# Side-chain substitutions in a nanobody designed against a cyanobacterial toxin

## The starting design

The starting design is a 126-residue nanobody (VHH) modelled against a toxin from Cyanobacteriota. The structures are computed, not measured, so every effect on binding described here is a prediction.

Target sequence: MNHFRISKLAEKDLEDIWIYLGQQNEILADQKIAQIFDKFPMLAQFPNMGTKRDELQTGIRSFPVKPYIIFYIQDSASLEIVRIFHQSRDIESQFLNDDM

Starting nanobody: QVQLVESGGGLVQAGGSLRLSCAASGNIRNLGAVGWYRQTPGSQRELVATISSTGGKFAGNTNYVDSVKGRFTISGDNAKNTVYLQMSSLKPEDTAVYYCNLIQYRIGSFPVDDYWGQGTQVTVSS

Structure prediction before any mutation:
């Protein structure tokens, strides 16, 4: 089955990106969100397209849509979009709360 | 609520061309994507190509799976609310039922809406 789900945190990440870009230009904000969003079916079909990032969280992969990075995990028969961060962000710190 | 109607399928010899159409009607939101999928009996539907939309216009980024790159082209005609899949250099392994899919969303209103057409048969003979 070719479907995905978006975590609550990733939904908030998308909203934050849209708000940030939309303060400058709502059309460009929509375009960037669409660029990110249209990768989700491809990732659901081919989950190994992204780079393994087990150092951040076991099972996580990343896929870039510059300047943002999609973080996702394949959970049994479905794909979950976990987070979406700007490439300049301190990504490791966003996952360190789980290294206990 | 959205309805999707595929057309343009048929029988074609290997090396031939077909253009599939996916006509959308109903409440089209400003953000989404159309995908073409195909399915053979006994298999799951597999993605073929996508085109993104903004402002209700299907003219954004395109993506293709490797098996169709260089042979298939996805495009939109916003005046007709229609997305096309131009298929060239067809091979027998392209034989399948082709479905169009629309996913659409509004920021702050997840989950995503998901719509499917009823499919159109493409048969490529050797």
């Amino acid at each position: 089955m070719n479907h995905f789900r978006i975590s609550k945190l990733a939904e908030k990440d998308l909203e934050d990106i849209w708000i940030y870009l939309g303060q400058q230009n709502e059309i460009l904000a929509d375009q960037k969100i669409a660029q990110i969003f249209d990768k989700f079916p491809m990732l659901a079909q081919f989950p190994n397209m992204g780079t393994k990032r087990d150092e951040l969280q076991t099972g996580i992969r990343s896929f870039p849509v510059k300047p943002y990075i999609i973080f996702y995990i394949q959970d049994s028969a479905s794909l979950e979009i976990v987070r979406i961060f700007h490439q300049s962000r301190d990504i490791e710190s966003q996952f360190l709360n789980d290294d206990m | 609520q959205v309805q999707l109607v595929e057309s343009g399928g048929g029988l074609v010899q290997a090396g031939g061309s077909l253009r599939l159409s996916c006509a959308a009607s109903g409440n089209i939101r400003n953000l989404g994507a159309v995908g073409w999928y195909r399915q053979t009996p006994g298999s799951q539907r597999e993605l073929v190509a996508t085109i993104s939309s903004t402002g209700g216009k299907f003219a954004g980024n395109t993506n293709y799976v490797d098996s169709v790159k260089g042979r298939f082209t996805i495009s939109g005609d916003n005046a007709k609310n229609t997305v096309y899949l131009q298929m060239s250099s067809l091979k027998p392994e392209d034989t399948a039922v082709y479905y169009c899919n629309l996913i659409q969303y509004r920021i702050g209103s997840f989950p995503v809406d998901d719509y499917w057409g009823q499919g159109t048969q493409v048969t490529v003979s050797s």

Numbering is sequential along each chain and follows no antibody scheme. The nanobody's CDR3 lays I103, Y105, I107, F110 and V112 across a largely nonpolar target surface that includes F4, I6, W18, I33 and F37, bordered by E11 and E15. In CDR1 and CDR2, L31 and T54 meet target D30, and S52 meets target D38. Framework residues cover target K39 to F46 and hydrogen-bond to the target's first two residues.

Each round substitutes nanobody residues in the baseline, the best design so far, and is compared with it.

## CDR3 near target E11 and E15

Round 1 makes I107->V + F110->P in CDR3. I107 lies against target E15, W18 and I33, and F110 against target I6 and E11. Predicted binding is weaker, and the model finds no reliable pose. Both substitutions remove nonpolar surface, and proline also constrains the backbone, but their effects cannot be separated.

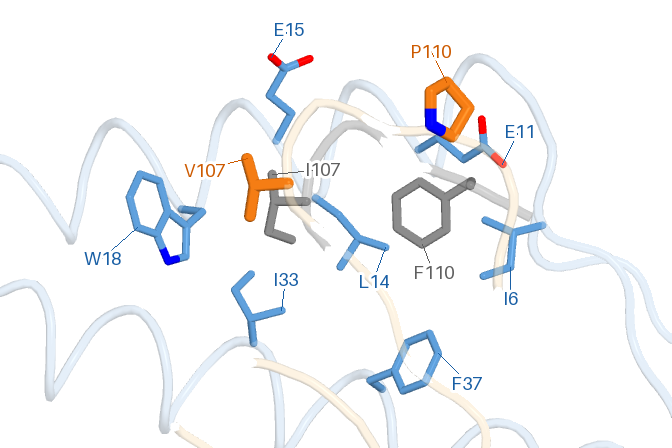
I107->V + F110->P near target I6, E11, E15, W18 and I33, with old side chains in gray, new ones in orange and target residues in blue. The close-ups each come from a single predicted structure, whose polar contacts are dashed; the text goes by what most predictions agree on, which may be fewer bonds.

Round 2 tests F110->Y alone, adding a hydroxyl to the ring that touches target I6 and E11. The substitution is expected to reduce affinity, and the pose is again uncertain. The hydroxyl may be partly buried without a suitable partner.

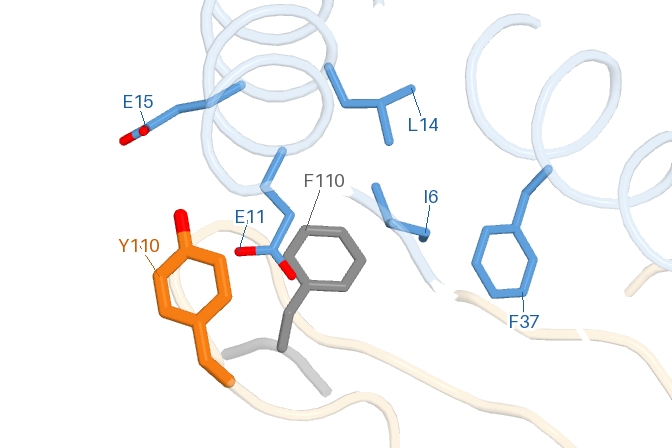
F110->Y near target I6, E11, L14, E15 and F37.

## The loops along target D30 to D38

Round 3 pairs L31->Y + S52->W, at the CDR1 contact with target D30 and the CDR2 contact with target D38. The modelled interaction gets much weaker, with no dependable pose. Either ring could crowd the target helix, particularly where tryptophan replaces a small serine.

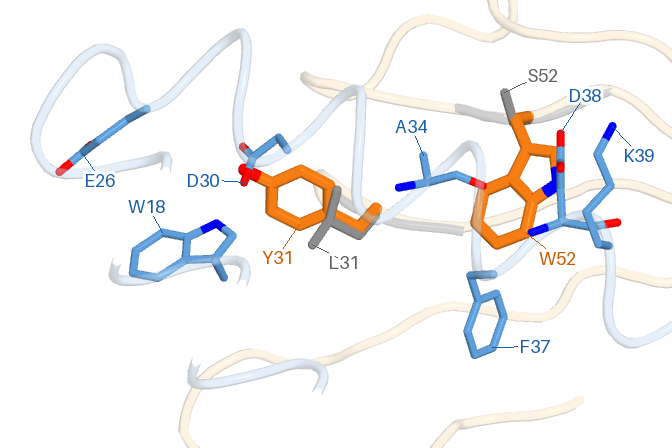
L31->Y + S52->W, overlaid on the baseline pose, near target D30, A34, F37 and D38.

Round 4 introduces T54->N + Y105->R. T54 in CDR2 touches target D30, while Y105 in CDR3 rests on target I33 and F37. The variant is far less likely to bind, by the model, which cannot place it with confidence. A charge against two nonpolar residues is a plausible cause, though N54 may contribute.

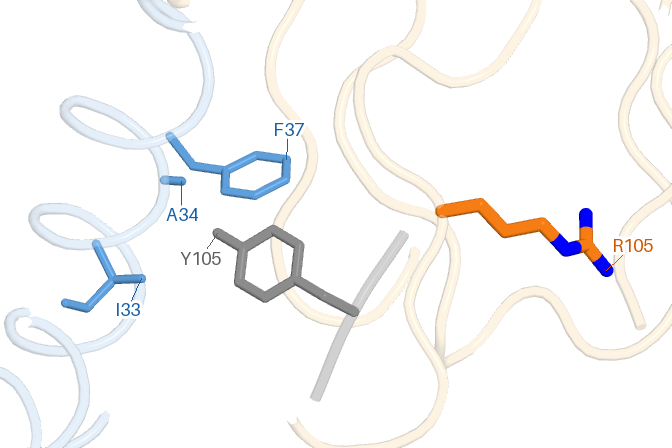
Y105->R, overlaid on the baseline pose, near target I33, A34 and F37.

Round 5 combines S52->Y + V112->Y, where S52 contacts target D38 and V112 in CDR3 contacts target F37. Predicted binding is much weaker, and no trustworthy pose emerges. As in round 3, a large ring at position 52 suggests crowding, although neither round isolates that substitution.

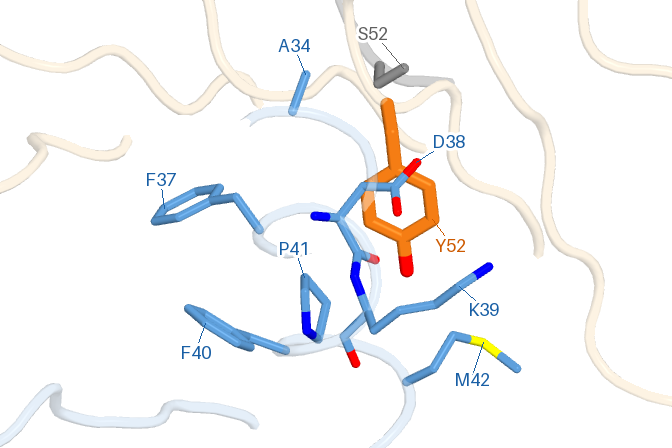
S52->Y, overlaid on the baseline pose, near target F37, D38, K39 and P41.

Round 6 makes S53->G at a CDR2 position that only grazes target A34. The design is predicted to bind worse and has no settled pose. So slight a contact does not explain the loss; glycine may instead loosen the loop.

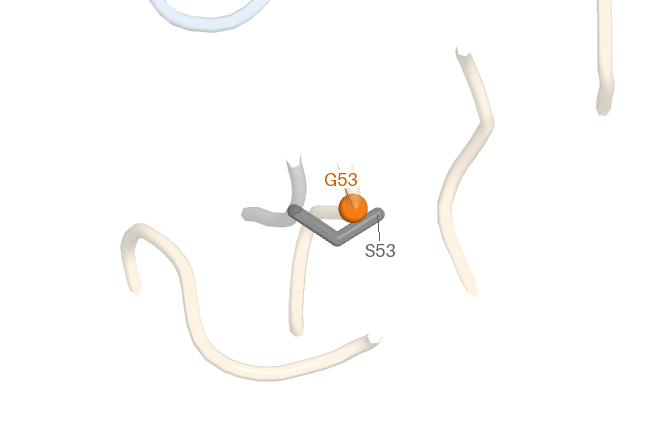
S53->G, with no target residue close enough to be drawn.

## The CDR3 face and neighboring CDR2

Round 7 tests I107->Q + F110->P, replacing the side chains on target E15, W18 and I33 and on target I6 and E11. The pair is expected to reduce affinity sharply, and its placement is unreliable. The loss exceeds that of round 1, which differs only in having valine at 107. Uncharged, polar glutamine may give up nonpolar packing without gaining a strong interaction in return.

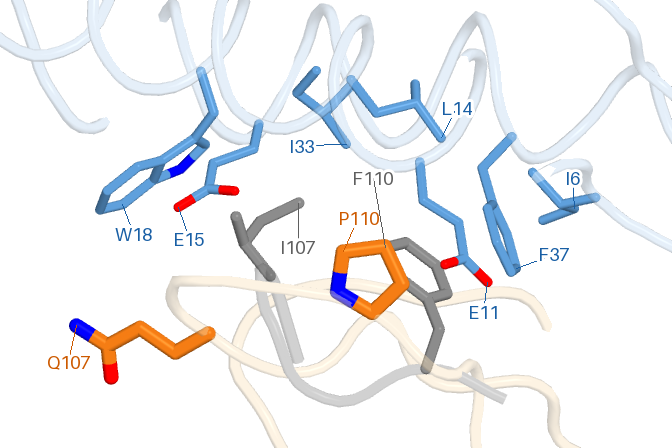
I107->Q + F110->P near target I6, E11, E15, W18 and I33.

Round 8 makes Y105->G, removing the side chain that covers target I33 and F37. The modelled interaction gets much weaker, and the pose is unresolved. Lost packing, a more flexible CDR3 or both could account for this.

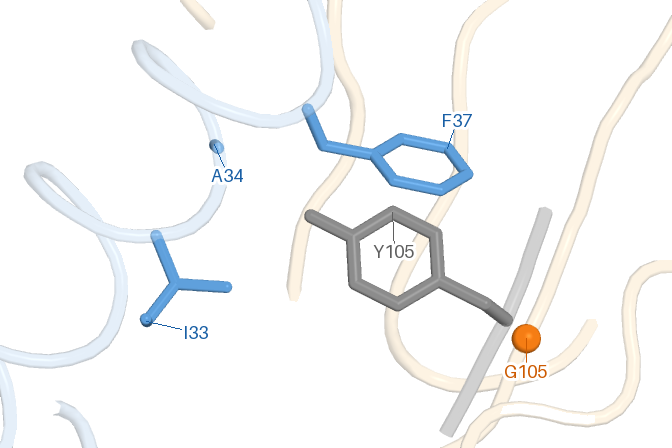
Y105->G near target I33, A34 and F37.

Round 9 joins T54->V + F110->Y, at the contact with target D30 and the contact with target I6 and E11. Predicted binding is weaker, without a dependable pose. The result resembles round 2, so V54 apparently does not offset the tyrosine. The starting design remains the baseline.

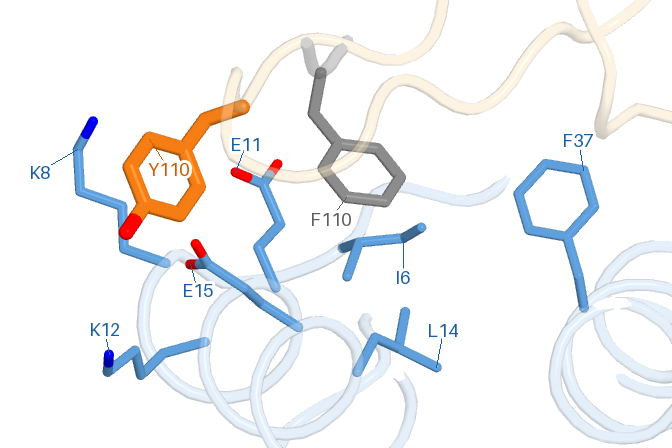
F110->Y near target I6, E11, L14, E15 and F37.

Round 10 makes T54->V + F110->W, again replacing the threonine on target D30 and the phenylalanine on target I6 and E11. This variant is predicted to bind better and becomes the baseline. V54 stays on target D30, while W110 contacts target E11, L14 and F37. Framework V65 gains target M42, although R45 loses its backbone hydrogen bond to target N2 and I107 leaves target E15. Only position 110 differs from round 9, so tryptophan is favored over tyrosine. Its broader ring probably covers more nonpolar surface without burying a hydroxyl.

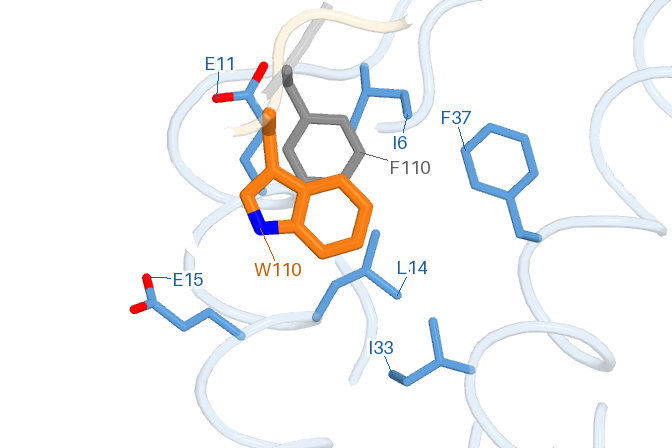
F110->W near target I6, E11, L14, I33 and F37.

## Around target F37 and its helix

Round 11 introduces T50->W + Y105->I. T50 in CDR2 is only marginally in contact with target D38, and Y105 lies on target F37. The variant is less likely to bind, by the model, and is set aside. I105 retains target F37, and W50 touches target M42 and hydrogen-bonds to the backbone of target D38. However, framework L47 and V65 lose target M42, and N63 loses its hydrogen bond to target K39. The tryptophan may displace framework contacts worth more than its own, though I105 could share responsibility.

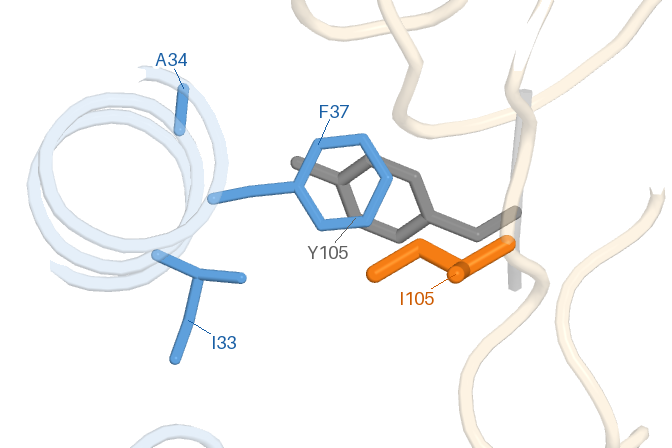
Y105->I near target I33, A34 and F37.

Round 12 tests I103->L, at the CDR3 position touching target F4 and F37. The modelled interaction gets stronger, and L103 is carried forward. Leucine keeps both partners, while I107 regains target E15 and W110 reaches target I6. Moving the side-chain branch away from the backbone may let the whole loop sit more closely.

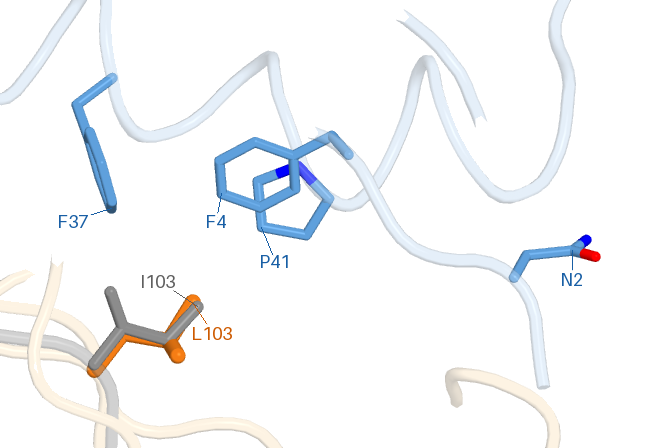
I103->L near target N2, F4, F37 and P41.

Round 13 pairs L31->I + S53->A. L31 rests on target D30, and S53 has no consistent target contact. Predicted binding is much weaker, so the baseline stands. I31 shifts to target I33 and A34, and A53 makes no lasting contact. Nanobody N30 loses its hydrogen bond to target D30, V54 leaves target Q31, and I107 leaves target I33. The loops may be displaced by isoleucine's branching or by the loss of a serine that supports CDR2, as round 6 also suggests.

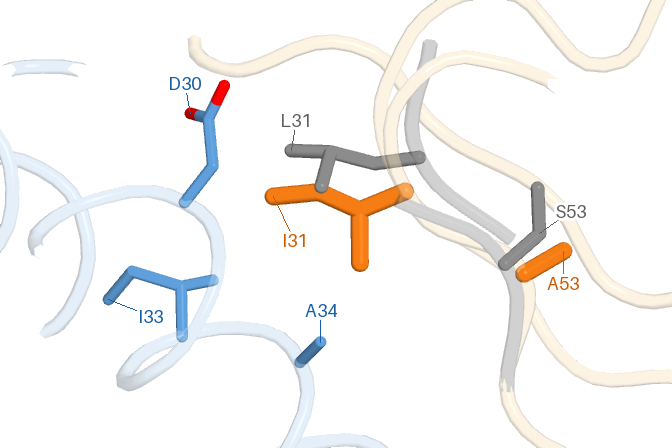
L31->I + S53->A near target D30, I33 and A34.

Round 14 makes I107->R + G108->P in CDR3. I107 contacts target E15, W18 and I33, whereas G108 has no regular partner. The pair is expected to enhance affinity and enters the baseline. R107 forms a salt bridge with target E15 while still lying on target W18, and P108 also touches E15. W110 now contacts both of those target residues and hydrogen-bonds to E15. These gains appear to outweigh the loss of contact between L103 and target F37, and between W110 and target I6, along with the hydrogen bond from S52 to target D38. Arginine suits an acid beside an aromatic ring, and proline may stiffen the loop, but neither is tested alone.

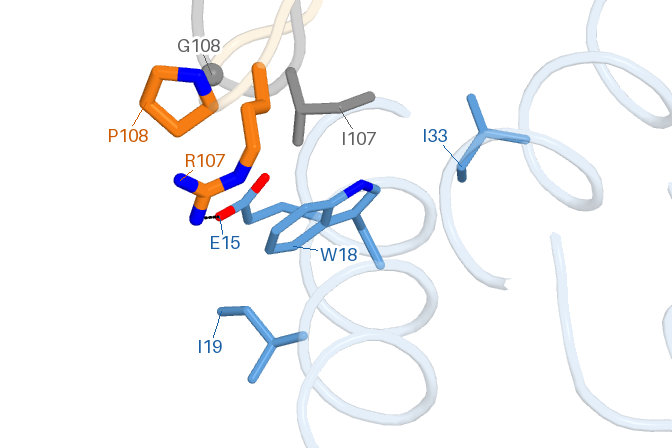
I107->R + G108->P near target E15, W18, I19 and I33.

Round 15 tests Y105->P, replacing the ring on target I33 and F37. Predicted binding is essentially unchanged, and tyrosine is retained. P105 touches only target F37, which nanobody A33 and L103 now also contact, while R107 packs less on target E15 and W110 leaves target F37. Unlike glycine, proline offers both nonpolar surface and rigidity, which may be why it can stand in for tyrosine.

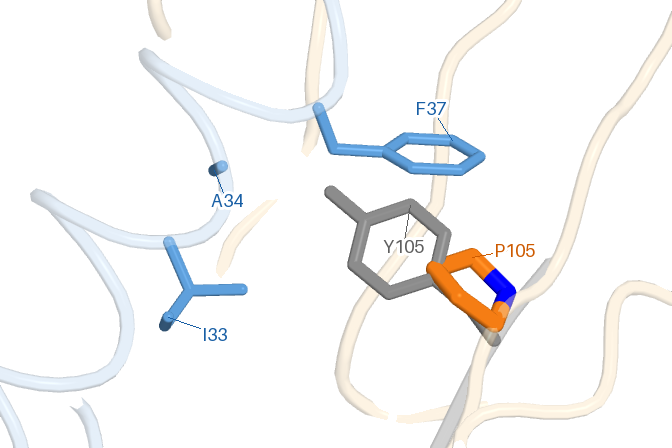
Y105->P near target I33, A34 and F37.

Round 16 makes V54->T, restoring the original residue where valine touches target D30 and Q31. The modelled interaction stays about the same, and the baseline keeps valine. T54 contacts only target D30. Either similarly shaped side chain seems to fit, which supports W110 as the main source of the gain in round 10.

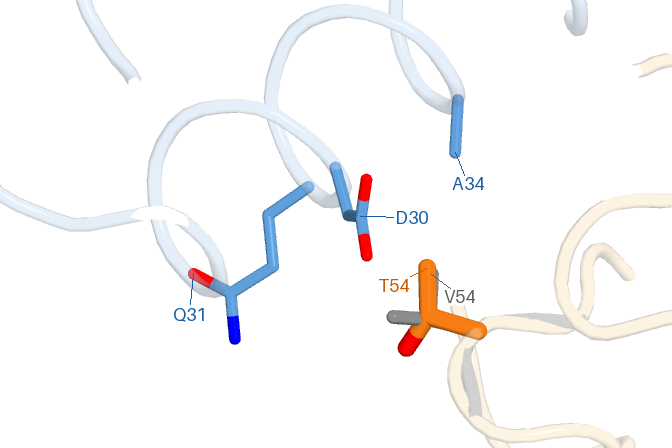
V54->T near target D30, Q31 and A34.

## CDR1 and the edges of the site

Round 17 introduces A33->V in CDR1, where alanine only just reaches target D38. The design is more likely to bind, by the model, and becomes the baseline. V33 sits against target D38, and nanobody N61 gains a hydrogen bond to the same residue. The modest added bulk may fill a gap and steady the aspartate for that bond.

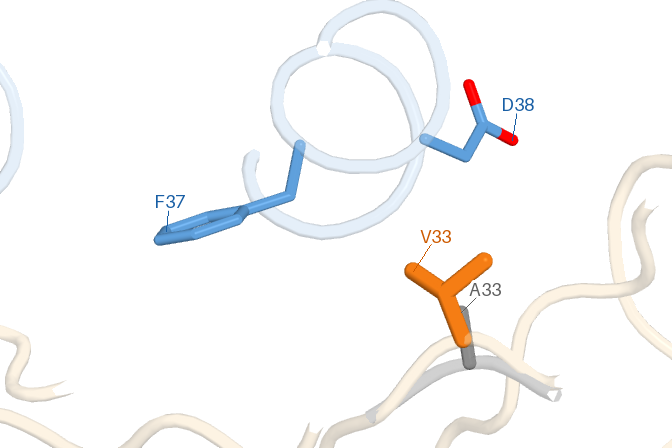
A33->V near target F37 and D38.

Round 18 combines N30->F + R107->F. N30 in CDR1 hydrogen-bonds to target D30, and R107 lies on target E15 and W18, forming a salt bridge with E15. The variant is predicted to bind much worse and is not kept. F30 finds no stable contact, and F107 keeps both neighbors but cannot form the salt bridge. P108 loses target E15, and W110 loses target W18 and its hydrogen bond to E15. New packing of V33 and L103 on target F37 apparently cannot replace the polar interactions, though each substitution's share is unknown.

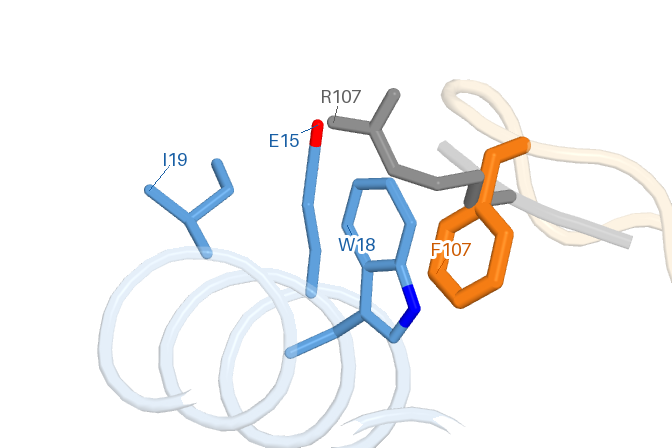
R107->F near target E15, W18 and I19.

## The assembled interface

The best design is the round 17 baseline, carrying A33->V + T54->V + I103->L + I107->R + G108->P + F110->W. Its predicted binding is much stronger than that of the starting design, and its interface is modelled with confidence.

Final nanobody: QVQLVESGGGLVQAGGSLRLSCAASGNIRNLGVVGWYRQTPGSQRELVATISSVGGKFAGNTNYVDSVKGRFTISGDNAKNTVYLQMSSLKPEDTAVYYCNLLQYRRPSWPVDDYWGQGTQVTVSS

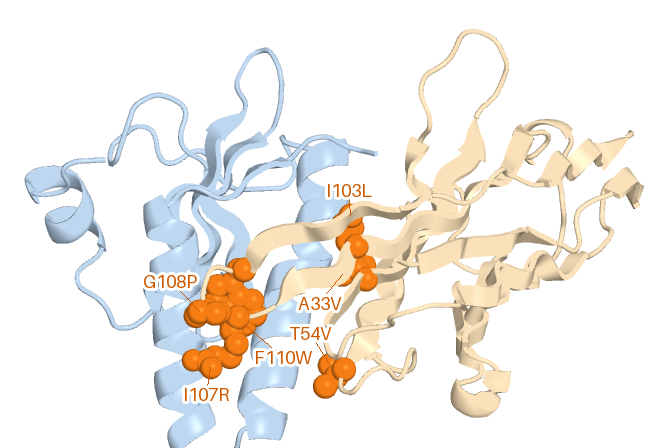
The final complex, with the target in pale blue, the nanobody in pale orange and side chains that differ from the start as orange spheres.

The predictions favor a CDR3 that covers the target's nonpolar surface and pairs with the acid at its edge. Tryptophan at nanobody position 110 is central, spanning target E11, L14, E15, W18, I33 and F37. Arginine at 107, together with proline at 108, suits target E15 and W18. Leucine is preferred at 103 against target F4, while tyrosine or proline at 105 and valine at 112 cover target F37.

Along target D30 to D38, the model favors small or medium side chains: L31, V33, S52, S53, and valine or threonine at 54. It also retains hydrogen bonds from nanobody N30, N61 and N63 to target D30, D38 and K39, respectively, and the packing of framework L47 and V65 on the target's P41 to F46 stretch.

Single substitutions argue against tyrosine at 110 and glycine at 53 or 105. Paired substitutions argue, less directly, against large rings at 31, 50, 52 or 112, isoleucine at 31 with alanine at 53, arginine at 105, proline at 110, and phenylalanine in place of the polar residues at 30 and 107.